# Side-chain swaps in a minibinder against a Paraflavitalea DUF4595 protein

A tyrosine on one strand of the DUF4595 domain-containing protein from Paraflavitalea offers a binder both an aromatic face and hydrogen-bonding groups. The surrounding site was the target of a 63-residue, two-helix minibinder. All structures and outcomes below were computed, and none was confirmed by experiment.

Target sequence: MQKMYRYCLMLCIGFATIAFAGCNKLEDYIENNPLSTYDRCRVSSMTYSFLSNVIGVTINYNAYGDPVSIVQTQSGTGHPDGIFRYDNKRRLKDYIGVYAGGGSFEFWHKYYYDNKGRIVRDTTYTLGNIVNDAPADYYGQSVTTYEYDKYGRVSYTKHVWLDTPEFPYETIYTYDAKGNLAKPGLVYDNKISINRTHRIWMFITRNYSLNNAWATAWNDDKLPTAMTLNSEGGNFAGFYYGNLDNIAYQCKGDSPF

Starting binder sequence: NKGRILTKKEKKETIHRLLELMDERLAKYYAGGLSEEERKAVLNEINSYDQQLQETHKQKMKD

Each design was made from, and compared with, the best one so far, called the working design. Swaps always refer to binder residues.

## 1. K12→L

Binder K12, in helix 1, lay against target Y139 and formed a salt bridge with target D163. The swap to leucine was predicted to weaken binding and was not kept. The variant could not be placed confidently, perhaps because leucine offered no polar group to replace the lysine's amine.

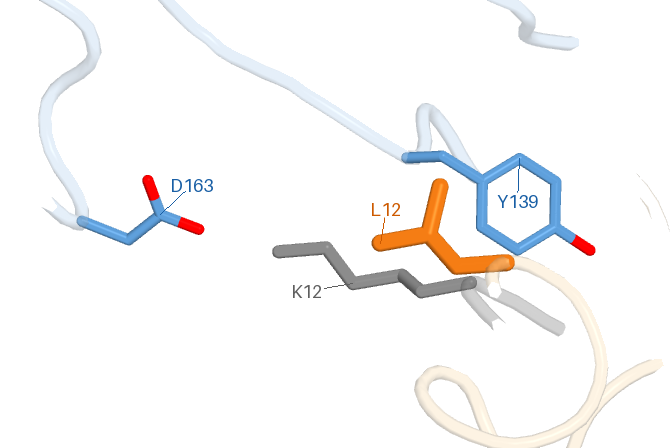
K12→L near target Y139 and D163, with the old side chain gray, the new one orange and target residues blue. Throughout, dashed lines are the polar contacts of just the one model drawn; only those that persist from model to model count as bonds in the text.

## 2. K12→V + Y29→F

Valine replaced the same lysine, and phenylalanine replaced helix 1 residue Y29, which touched target L51 and hydrogen-bonded to target S52. Taken together, the swaps appeared to disfavor modelled binding and were dropped. No reliable arrangement emerged. Both removed polar groups, but their effects could not be separated.

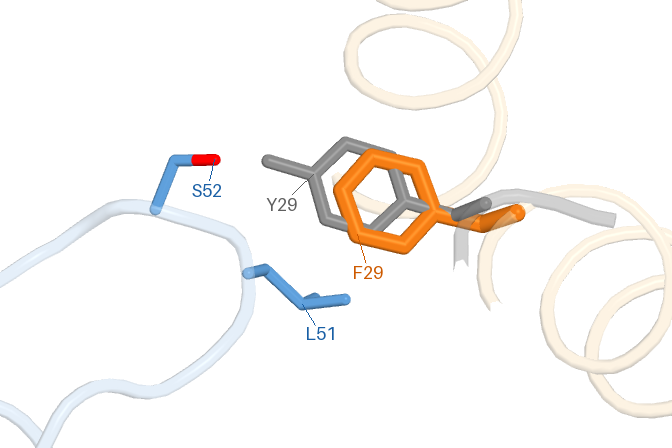
Y29→F beside target L51 and S52.

## 3. K12→H

Histidine took the lysine's place beside target Y139 and D163. Relative to the working design, predicted affinity rose greatly, and the swap was carried forward. H12 gave up the salt bridge but stayed against Y139 and hydrogen-bonded to its backbone. This suggested that the position suited side chains combining packing with a polar interaction.

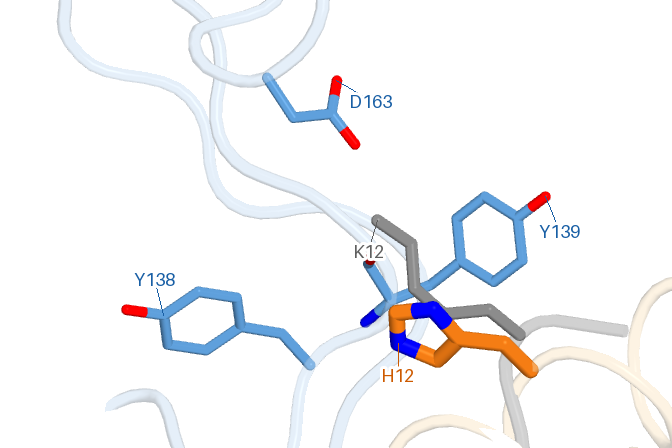
K12→H with target Y138, Y139 and D163.

## 4. L19→N + R39→A

L19 in helix 1 only grazed target T77 and L127, as R39 in helix 2 did target S52. The modelled interaction suffered badly, and the pair was discarded. The complex became uncertain, which such faint contacts did not explain. Asparagine may have destabilized helix 1, although neither swap was tested alone.

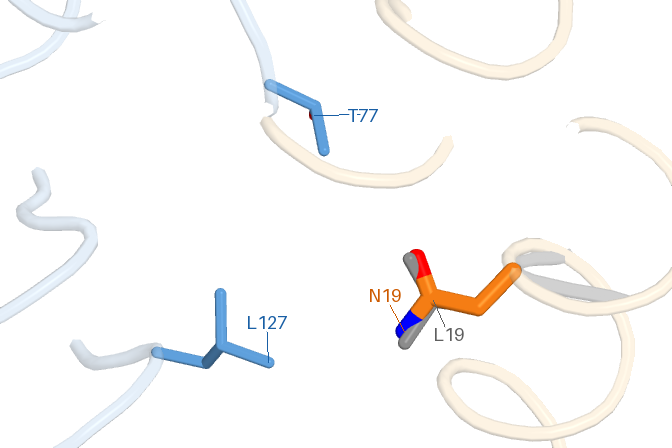
L19→N, overlaid on the earlier design's pose, near target T77 and L127.

## 5. Y29→N + L43→V

Binder Y29 and helix 2 residue L43 both rested on target L51, and Y29 also hydrogen-bonded to target S52. The predicted binding outlook was strongly negative, so neither swap was retained. No dependable placement was found. The two smaller side chains may together have left L51 poorly covered.

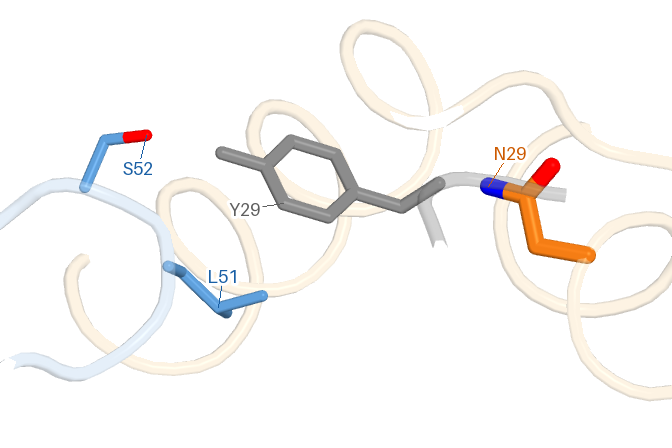
Y29→N, overlaid on the earlier design's pose, near target L51 and S52.

## 6. M61→P

M61, in the binder's terminal loop, contacted target D137 through packing and a backbone hydrogen bond. With proline, computed recognition of the target improved, giving a new working design.

P61 scarcely reached D137, but contacts shifted elsewhere. Binder H16 gained a hydrogen bond to target Y139, and binder L19 settled against target L127 and Y139. Binder H12 and D50 lost their bonds to the backbones of target Y139 and T77, respectively, and binder K58 left target G103. A stiffer loop may have helped indirectly by reseating helix 1.

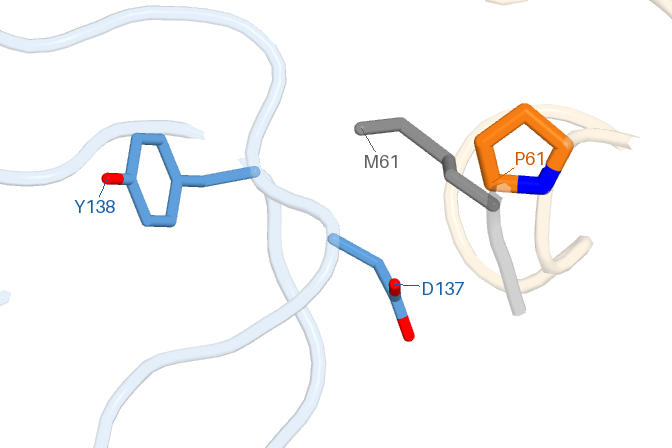
M61→P beside target D137 and Y138.

## 7. H12→K + L43→E

Binder H12 now simply leaned on target Y139, while binder L43 touched target L51. The prediction was that this pair strengthened binding, and both swaps were kept.

K12 recovered the salt bridge to target D163 while staying on Y139. E43 touched target L51 and S52 and hydrogen-bonded to the serine's side chain and backbone. Binder Y29 lost a bond to that serine, and binder L26 moved from target L51 to F50. Glutamate plausibly suited this partly polar loop, but neither swap could be credited alone.

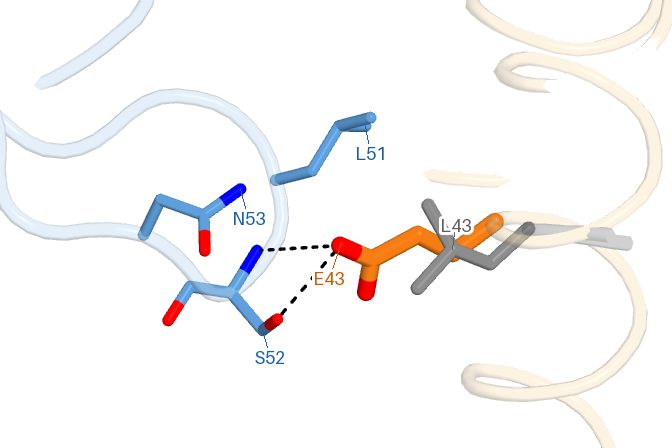
L43→E with target L51, S52 and N53.

## 8. Y30→F

Y30 in helix 1 hydrogen-bonded to the backbone of target L51 and lay against target L51 and Y241. On its own, the swap appeared to disfavor predicted binding severely, and it was rejected. The binder's position became uncertain. Because phenylalanine lacks only the hydroxyl, that group probably helped to seat the ring at the target loop.

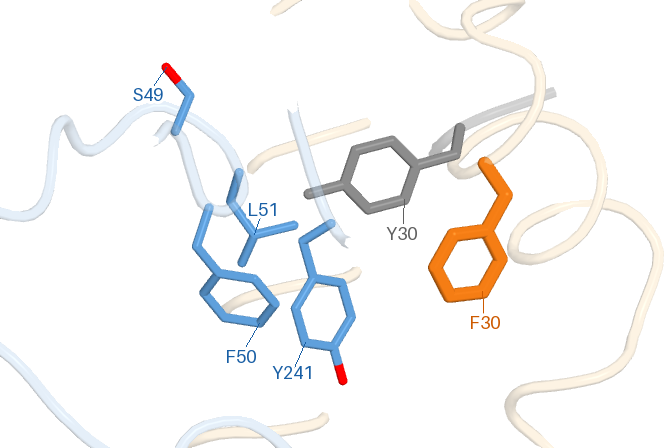
Y30→F, overlaid on the earlier design's pose, with target S49, F50, L51 and Y241.

## 9. L19→Y

Binder L19 sat against target L127 and Y139. With the working design as baseline, tyrosine lowered expected affinity, so leucine stayed.

Y19 touched target T77 and L127 but not Y139. Binder K11 lost its bond to target D137, and binder K58 left target S104 and N129, while binder D50 and H57 gained bonds to target T77 and N129, respectively. The ring was probably too bulky to sit as leucine had.

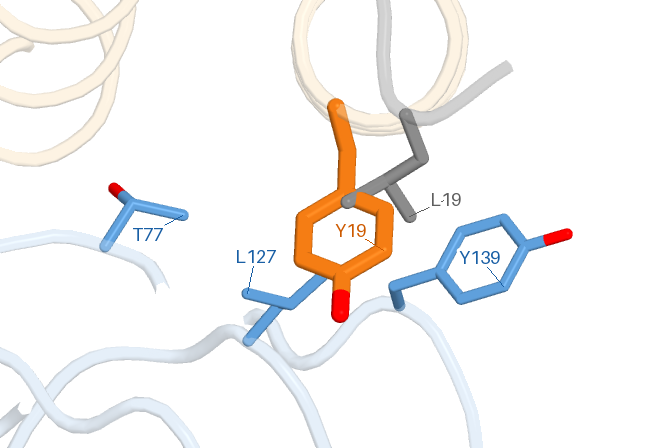
L19→Y among target T77, L127 and Y139.

## 10. I15→F

I15 in helix 1 pressed against target Y139. With phenylalanine, the computed interaction suffered heavily, and isoleucine was retained. No trustworthy complex resulted, possibly because there was no room for another ring so close to Y139.

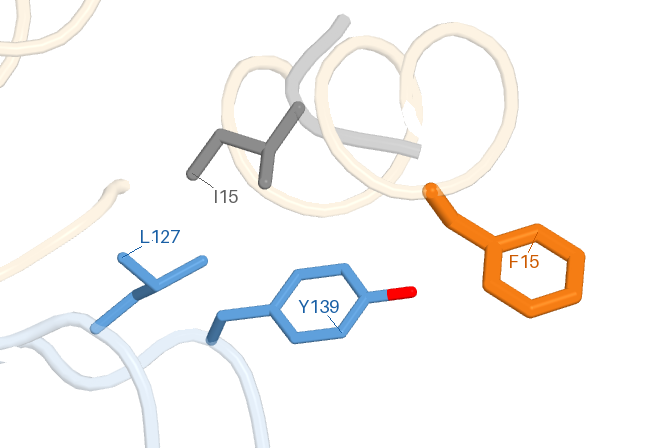
I15→F, overlaid on the earlier design's pose, near target L127 and Y139.

## 11. H57→V + K58→A

In helix 2, H57 contacted target Y99 and L127, while K58 touched target S104 and bonded through its backbone to target N129. The predicted binding outlook was positive, and both swaps entered the working design.

V57 fitted against target L127 and G128, and A58 preserved the backbone bond. Binder D50 gained packing with target T77 and a bond to its backbone, while binder Q54 lost its bond to T77. Smaller side chains may have let the helix settle closer, although their separate contributions were unresolved.

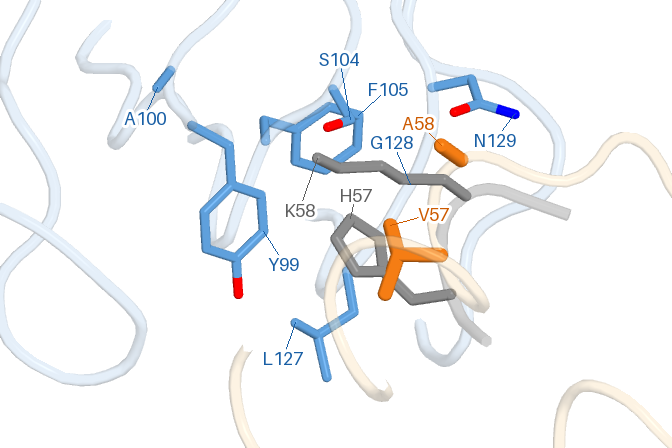
H57→V + K58→A with target residues including Y99, S104, L127, G128 and N129.

## 12. L26→M

L26 in helix 1 rested on target F50. Predicted recognition by the methionine variant roughly equalled that of the working design, which was left as it was. M26 reached target L51 and Y241 as well as F50. The cost of ordering a more flexible side chain may have offset the added contact.

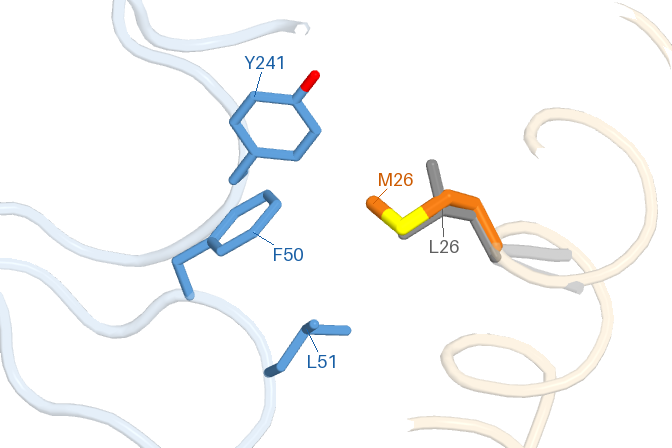
L26→M near target F50, L51 and Y241.

## 13. Q54→E + V57→I

In helix 2, Q54 touched target Y99, and V57 touched target L127 and G128. The pair was expected to leave binding essentially unchanged and was not adopted. E54 stayed on Y99. I57 kept valine's contacts and added Y99 and a backbone bond to target N129, while binder D50 lost its packing with target T77. These similarly shaped replacements seemed merely to redistribute contacts.

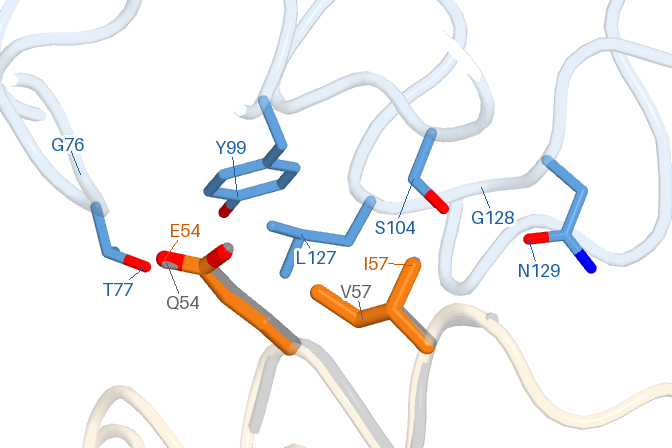
Q54→E + V57→I with target residues including T77, Y99, L127, G128 and N129.

## 14. Y29→L

Binder Y29 covered target L51 and bonded to the backbone of target S52. Taken alone, leucine appeared neutral for modelled binding and was not carried forward.

L29 only brushed L51, and binder Y30 lost both its packing and its hydrogen bond there. Tyrosine at position 29 therefore seemed dispensable in this background. The result also suggested that the Y30 hydrogen bond did not fully explain design 8.

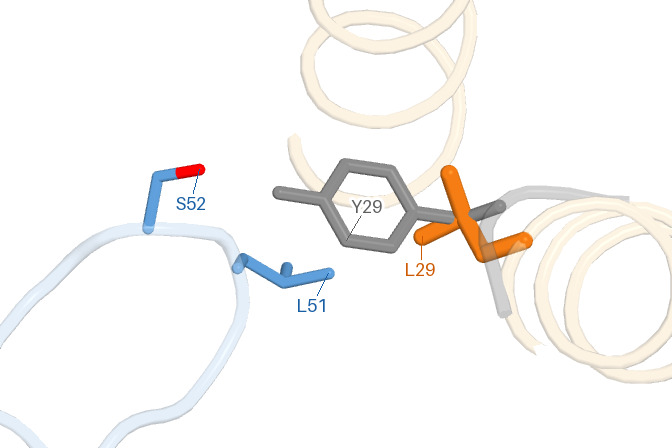
Y29→L beside target L51 and S52.

## 15. Y30→F + D50→L

Binder Y30 touched target L51 and bonded to its backbone. D50, in helix 2, touched target T77 and bonded to its side chain and backbone. Against the working design, the pair lowered predicted affinity and was set aside.

F30 made only glancing contact with target Y241. L50 lay against target F50 and T77, with a bond from its own backbone to T77. Binder M22, L26 and Y29 lost contacts with target T77, F50 and S52, respectively. The missing hydroxyl may again have mattered, but the effect of D50→L was not isolated.

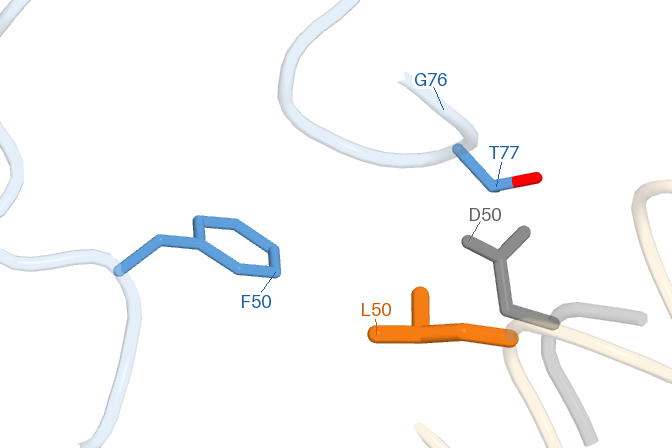
D50→L near target F50, G76 and T77.

## 16. N47→I

N47 in helix 2 lay just within reach of target L51. The modelled interaction was largely unaffected by isoleucine, and asparagine remained. I47 made no consistent target contact, suggesting a peripheral position.

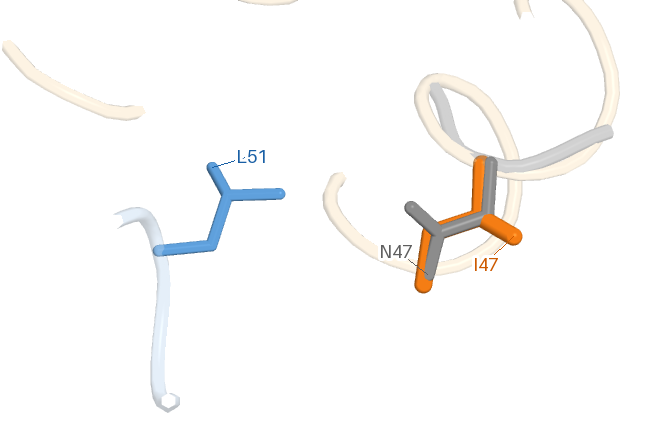
N47→I near target L51.

## 17. I46→W

I46 in helix 2 abutted target L51. The computed binding outlook for tryptophan was about neutral, and the swap was not kept. W46 spanned target F50 and L51, and binder L26 gained contact with L51, but binder D50 lost its packing with target T77. The position apparently had room for bulk without rewarding it.

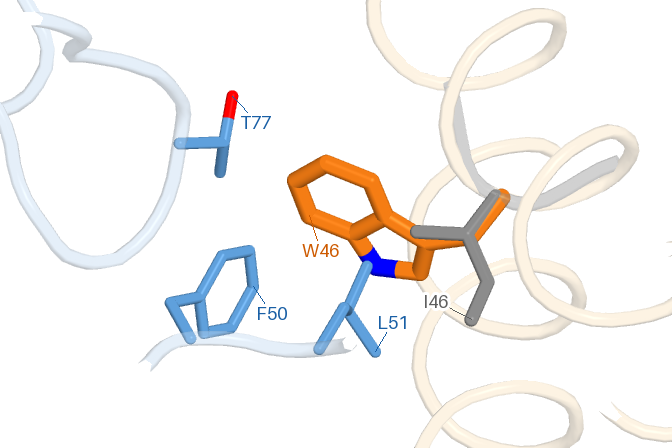
I46→W with target F50, L51 and T77.

## The final design and the target's preferences

Design 11 was the best overall, with a confidently modelled interface and far better predicted binding than the start. It carried L43→E + H57→V + K58→A + M61→P, position 12 having returned to lysine.

Final binder sequence: NKGRILTKKEKKETIHRLLELMDERLAKYYAGGLSEEERKAVENEINSYDQQLQETVAQKPKD

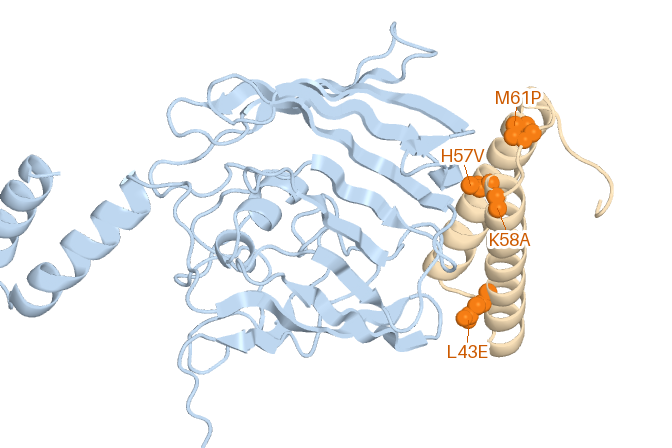
The final complex, with the target pale blue, the binder pale orange and side chains that differ from the start as orange spheres.

Around target Y139, the predictions favored medium-sized aliphatic side chains at binder positions 15 and 19, accompanied by a hydrogen bond from binder H16. Position 12 did best with histidine or lysine, which could both pack and make a polar contact.

At target F50 to N53, the favored arrangement combined tyrosine at binder position 30, hydrophobic residues at 26 and 46, and a hydrogen-bonding glutamate at 43. Farther along, binder D50 bonded to target T77, compact residues at 57 and 58 met target L127 to N129, and proline was preferred at 61. The support for the choices at 43, 57 and 58 came only from paired swaps.

The predictions disfavored leucine at binder position 12, the aromatic replacements tried at 15 and 19, and removal of the hydroxyl at 30. Extra hydrophobic contact at 26 or 46 brought no predicted gain.